# Designing a minibinder for Enterocin A Immunity

The target is Enterocin A Immunity, from Peptostreptococcus russellii.

Target sequence: MKNKKEFEEEFLSKVYNLILNENTLSDERVILVEFKNNISIDGKNFNKEVGILSEKIRVLAIKKYNQKECLSKEVGKLYNYISEKGLFKRELGRGIASIGIWM

Starting binder: SELEEEAERLLKRFSSLMAQFIEVLSRPPSSASEKELEEVLDQYKEVFKELVEVAKKEEDEGGGEPFISRSALEGMSDYLSELDALLEAIKKNQ

Modelled complex:
Amino acid sequence: MKNKKEFEEEFLSKVYNLILNENTLSDERVILVEFKNNISIDGKNFNKEVGILSEKIRVLAIKKYNQKECLSKEVGKLYNYISEKGLFKRELGRGIASIGIWM
Amino acid sequence: SELEEEAERLLKRFSSLMAQFIEVLSRPPSSASEKELEEVLDQYKEVFKELVEVAKKEEDEGGGEPFISRSALEGMSDYLSELDALLEAIKKNQ
Repeated sequence: MKNKKEFEEEFLSKVYNLILNENTLSDERVILVEFKNNISIDGKNFNKEVGILSEKIRVLAIKKYNQKECLSKEVGKLYNYISEKGLFKRELGRGIASIGIWM
Repeated sequence: SELEEEAERLLKRFSSLMAQFIEVLSRPPSSASEKELEEVLDQYKEVFKELVEVAKKEEDEGGGEPFISRSALEGMSDYLSELDALLEAIKKNQ
């Protein structure tokens, strides 16, 4: 069975690839870099940081849409991946103090 | 328990609607996408109402730690309010 650490490393690899992807928008890249840096800190909580990333993506999507813009397809796909893997639904069910919007 | 199973199904649907909403927002804005966003928001509101009802039943039955916390419900409510405001702003063509 694939352990938790291997799954987290796979997720981080996807984030790293998006940071380097030329189609990733500059404001999207800032959010992704923040996630990468925060997950490297001792005492990190992977699920908490993914929840924060998800929230920031939602906020950015709303902001861009109000400006008649949109997310890149690549970041949109990352958000879908998060949903498909159920990475943030446990946060929704137990209360999400780590996600600013939910407070 | 049956309430916990129902809550889990509703949370999965809520999560799916969040992803669907973002997927629509990943396309250039249009009148078609506005209709899609409204439809998704309506479904959000229905799922949220069902979650509130499940949480009330869970609280009435008592027992251990609730599966759906009050802070989670408050967060979902705040999120829906933000989406509602977004749709109103989009309709005014701001």

Nothing here is measured: the structures and the effects on binding are all computed predictions.

## A19L and P28S

Q: Do the binder swaps A19L and P28S favour binding or disfavour it?

A: They are predicted to disfavour it. In helix 1, A19 grazes target Y79, N80 and S83, while loop residue P28 brushes target C70. Afterwards, no reliable binding arrangement emerges. Crowding by leucine or a floppier loop could be responsible. The starting binder remains the current lead.

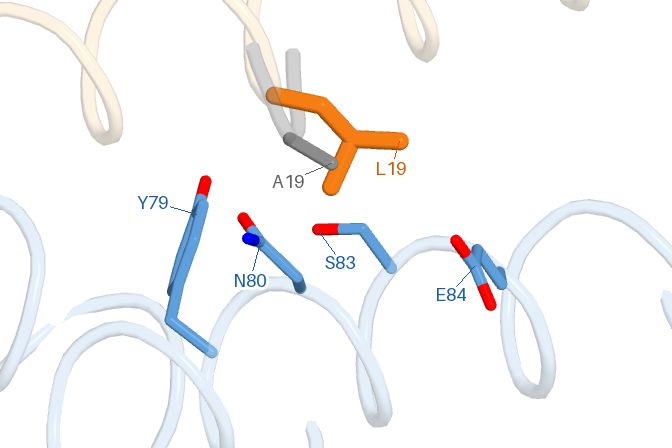
A19L near target Y79, N80 and S83, with the old side chain gray, the new one orange and target residues blue. Dashes in these pictures mark polar contacts in a single prediction; the text follows the consensus of the predictions, so the two can differ.

## S26T and G63A

Q: Will S26T and G63A let the binder engage the target more strongly?

A: Yes, far more strongly, by prediction. In helix 1, S26 only skims target C70, L71 and G76, whereas T26 rests against L71, S72 and K73. Binder L25 also gains a backbone-to-backbone hydrogen bond with target L71. Threonine's extra methyl may improve the fit, though loop swap G63A, without lasting contact, could help indirectly. Both swaps carry forward.

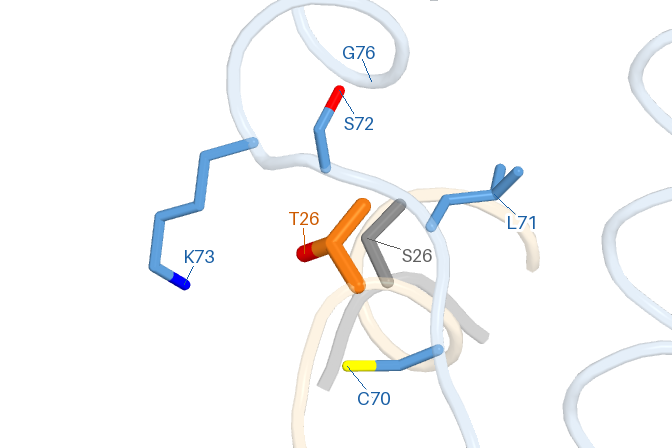
S26T beside target L71, S72 and K73.

## L25Y

Q: Does the L25Y design bind more tightly than the current lead does?

A: No, it is modelled as binding far less tightly. L25 lies against target A61 and Y65 while its backbone bonds to L71. With tyrosine, the binder cannot be placed reliably, suggesting that the rigid ring is too bulky here. Leucine stays.

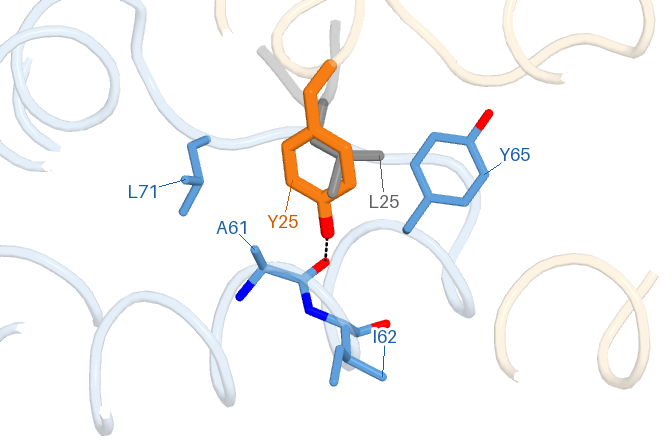
L25Y near target A61, Y65 and L71.

## F14D

Q: Would F14D hurt the binder's grip?

A: No, predicted binding holds roughly steady. Aspartate gives up F14's contact with target W102, but the binder shifts and its M18 meets target R58, perhaps compensating. The swap is not kept.

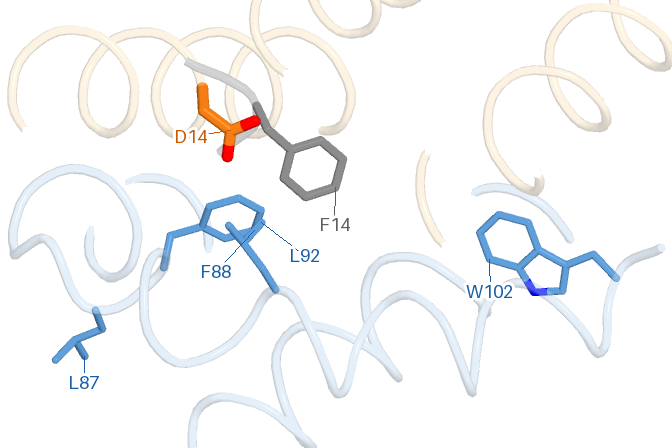
F14D near target F88, L92 and W102.

## T26L and G75A

Q: Would T26L with G75A tighten or loosen the grip?

A: Loosen it greatly, in the prediction. T26 sits against target L71, S72 and K73, and G75 in helix 3 grazes target W102. The new design finds no dependable placement. Leucine may outgrow threonine's space, though the swaps cannot be separated. Both are dropped.

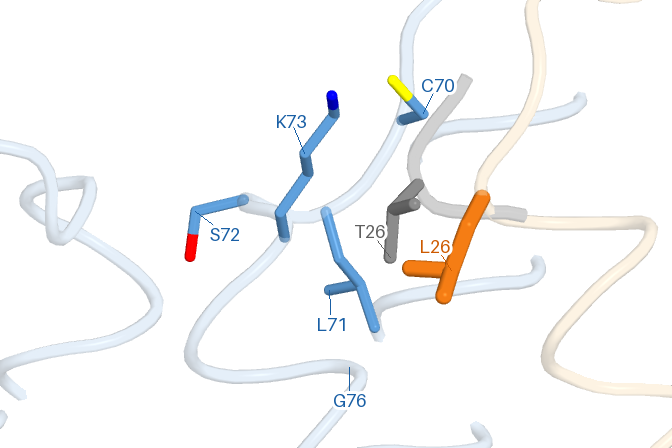
T26L beside target L71, S72 and K73.

## I22M and I68V

Q: Does pairing I22M with I68V favour binding or disfavour it?

A: It strongly disfavours computed binding. I22 in helix 1 touches target R58 and Y79; methionine keeps only Y79. Binder loop position 68 has no lasting contact either way. The binder shifts, its P29 reaching target E69 and its E82 forming a salt bridge with target R58. However, the backbone bonds from binder S15 and L25 to target S83 and L71 vanish, along with T26's contact with target S72. These losses apparently dominate, and neither swap stays.

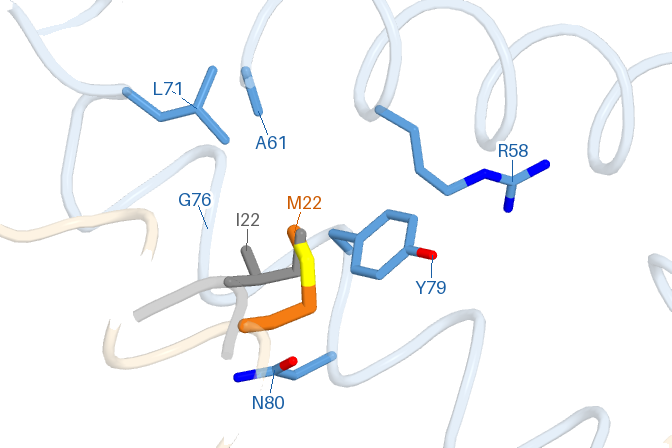
I22M near target R58, L71 and Y79.

## I22M and R27K

Q: Will I22M with R27K let the binder engage more strongly?

A: No, weaker engagement is expected. M22 keeps target R58 and Y79 and adds I57 and A61, while binder L25 reaches target I62. In the loop, K27 loses only R27's faint touch on target K73. The contacts do not explain the decline. The pair is discarded.

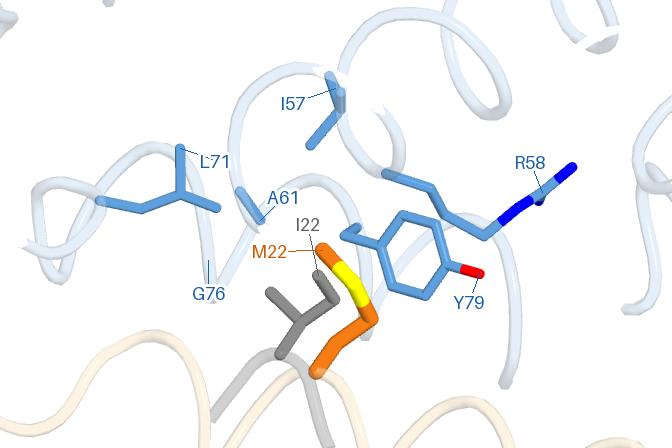
I22M among target I57, R58, A61 and Y79.

## L25M

Q: Does the L25M design bind more tightly than the current lead does?

A: Yes, more tightly, as modelled. M25 preserves the contacts with target A61 and Y65 and the backbone bond to L71. Elsewhere, binder M18 gains target R58, and binder L86 gains target N66. A flexible, unbranched chain may let the helices settle better. L25M joins S26T and G63A.

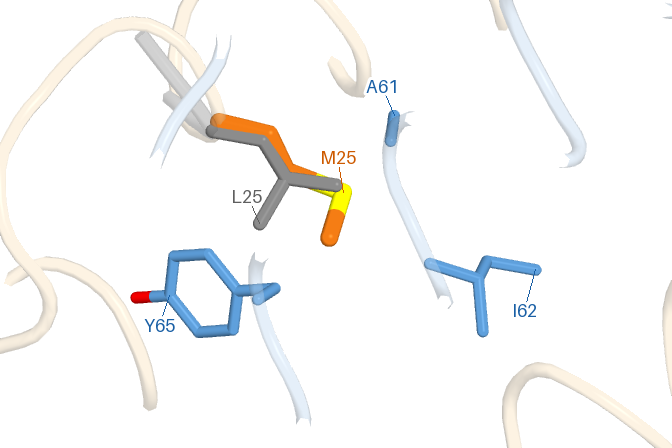
L25M beside target A61, I62 and Y65.

## I22M

Q: Would I22M alone hurt the current lead's grip?

A: Yes, it is predicted to weaken binding. I22 now nestles among target I57, R58, L71 and Y79; methionine trades I57 and R58 for G76. As the binder moves, its F14 leaves target L92, its M18 leaves target R58, and its S15 loses the backbone bond to target S83. Isoleucine's compact, branched shape seems to seat the helix better, and it stays.

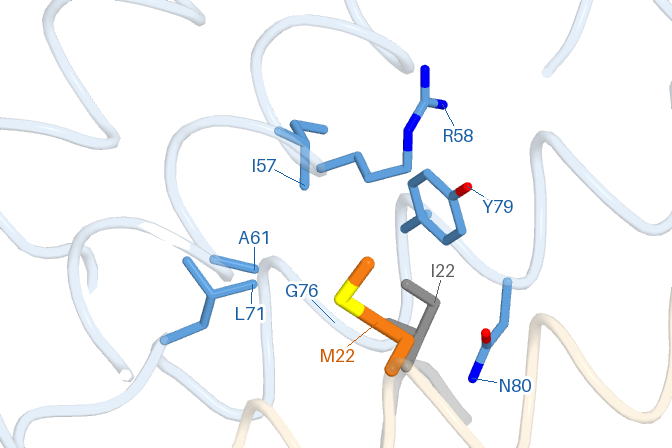
I22M near target R58, L71, G76 and Y79.

## M25I and T26V

Q: Would M25I with T26V tighten or loosen the grip?

A: The computed grip loosens sharply. M25 engages target A61, Y65 and L71, and T26 meets target S72 and K73, but the new design has no trustworthy placement. Isoleucine branches close to the backbone, and valine replaces threonine's hydroxyl with a methyl; either could spoil the fit. Neither is kept.

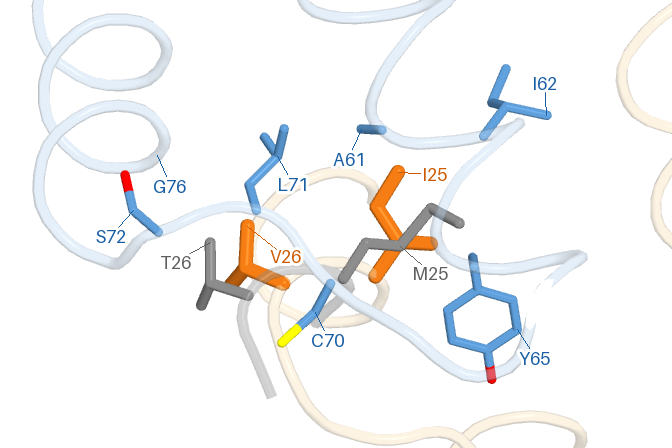
M25I and T26V near target A61, Y65, L71 and S72.

## F21Y and S33G

Q: Do F21Y and S33G favour binding or disfavour it?

A: Disfavour it, the prediction says. Y21 brushes target I62, where F21 has no lasting contact. In helix 2, glycine removes S33's hydrogen bond to target Y65 and may destabilise the helix. That is a plausible cost, though untested alone. The current lead stands.

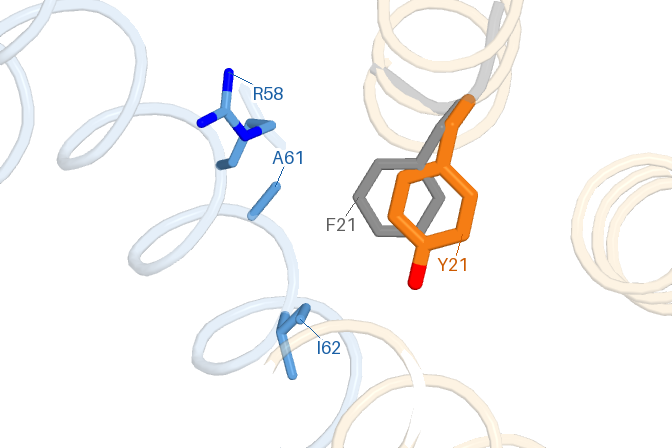
F21Y near target R58, A61 and I62.

## E8Y and A19L

Q: Will E8Y and A19L let the binder engage more strongly?

A: No, far less strongly, as computed. Y8 exchanges a faint touch on target K89 for others on R90 and W102. L19 keeps target Y79 and adds N80. Yet the binder shifts, losing F14's contact with target L92, T26's with target S72, and S15's backbone bond to target S83. Both designs containing A19L fare worse, hinting that bulk there displaces helix 1. These swaps are dropped.

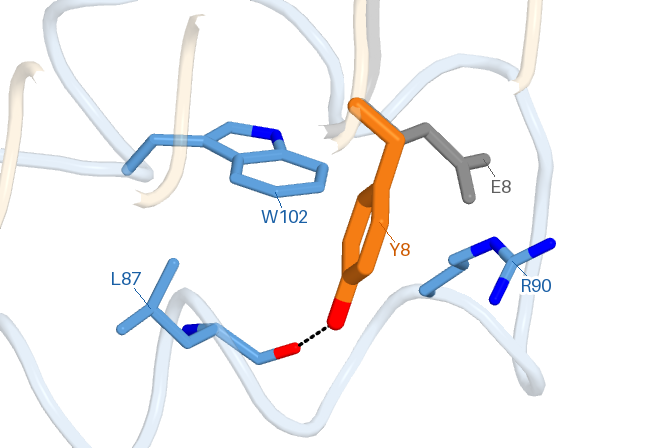
E8Y near target L87, R90 and W102, with the old binder overlaid on the new pose.

## K45I

Q: Does the K45I design bind more tightly than the current lead does?

A: No, about as tightly, by prediction. Neither side chain at this helix 2 position holds the target. The binder shifts, its F14 leaving target L92 and its L83 and L86 leaving target I62, at little apparent cost. Lysine stays.

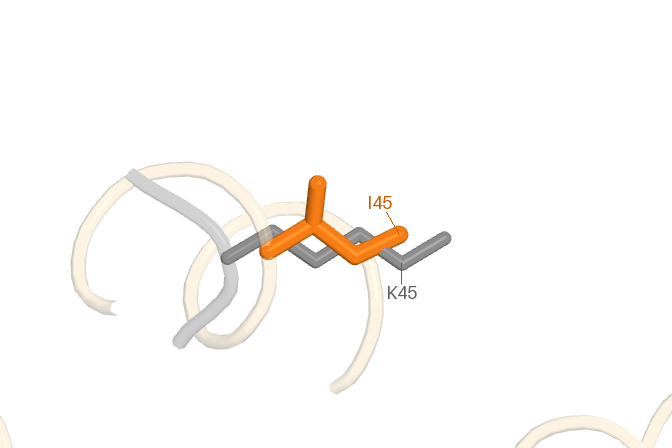
K45I, with no target residue close enough to draw.

## S15T

Q: Would S15T hurt the binder's grip?

A: No, binding is expected to stay about level. Threonine still rests on target F88 but loses the hydrogen bonding to S83, and a shift brings binder R27 near the similarly positive target K73. The contacts leave unclear why this is tolerated. Serine is retained.

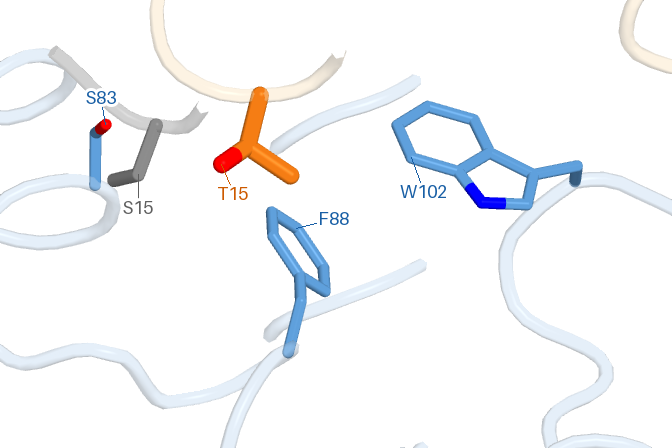
S15T near target S83, F88 and W102.

## I22H and S33M

Q: Would I22H with S33M tighten or loosen the grip?

A: Loosen it greatly, as modelled, leaving no credible bound arrangement. Histidine puts a polar ring where I22 fits among target I57, R58, L71 and Y79, and methionine lacks the hydroxyl with which S33 bonds to target Y65. Either could be costly, and both are set aside.

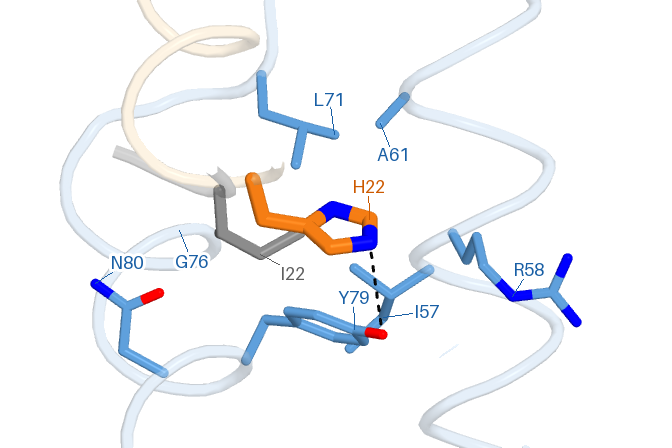
I22H among target I57, R58, L71 and Y79.

## F14Y and K91A

Q: Do F14Y and K91A favour binding or disfavour it?

A: They favour predicted binding. Y14 leans on target L92 just as F14 does, and position 91 in helix 3 has no lasting contact before or after. The contacts do not explain the gain or single out either swap. Both are kept.

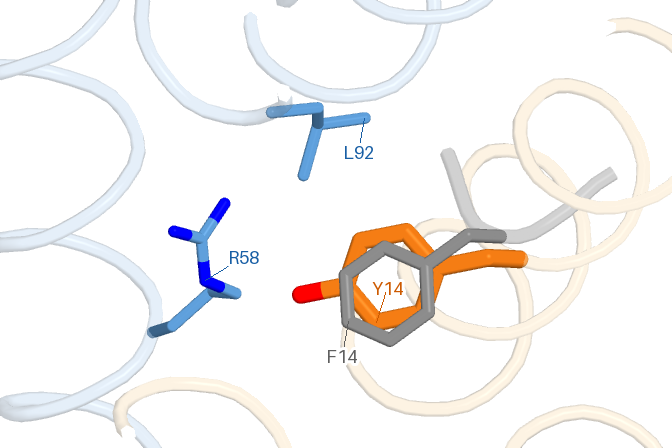
F14Y near target R58 and L92.

## What this target wants

The best design carries F14Y, L25M, S26T, G63A and K91A. It is predicted to bind far better than the starting binder, with a confidently modelled interface.

Final binder: SELEEEAERLLKRYSSLMAQFIEVMTRPPSSASEKELEEVLDQYKEVFKELVEVAKKEEDEGAGEPFISRSALEGMSDYLSELDALLEAIAKNQ

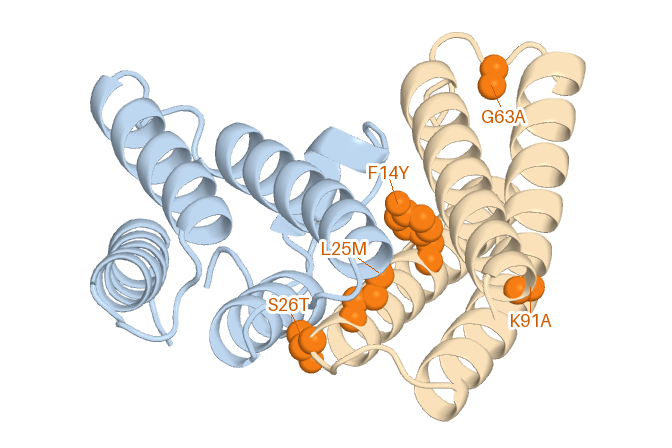
The final complex, with the target pale blue, the binder pale orange and the changed side chains as orange spheres.

The predictions favour a close fit along binder helix 1. Isoleucine suits position 22, among target I57, R58, L71 and Y79. Flexible methionine suits position 25, against target A61, I62 and Y65, with its backbone bonded to L71. Paired swaps suggest keeping threonine at 26 beside target S72, small alanine at 19 against target Y79, and serine at 33 in helix 2 to bond with target Y65.

Around these, binder L11, Y14 and A72 cover target L92, binder S15 bonds to target S83, and binder M18 meets target R58 and Y79. The binder's own Y79 and L83 rest on target I62, its P29, L37, L86 and I90 surround target Y65, and its E65 and P66 backbones bond to target R94. Most of these supporting positions are untested, though aspartate at 14 and threonine at 15 appear tolerated.

The predictions argue against methionine at binder position 22 and tyrosine at 25. Less directly, they discourage histidine at 22, isoleucine at 25, leucine or valine at 26, leucine at 19 and losing the hydroxyl at 33. They favour side chains that keep helix 1 seated, since new contacts alone do not ensure stronger predicted binding.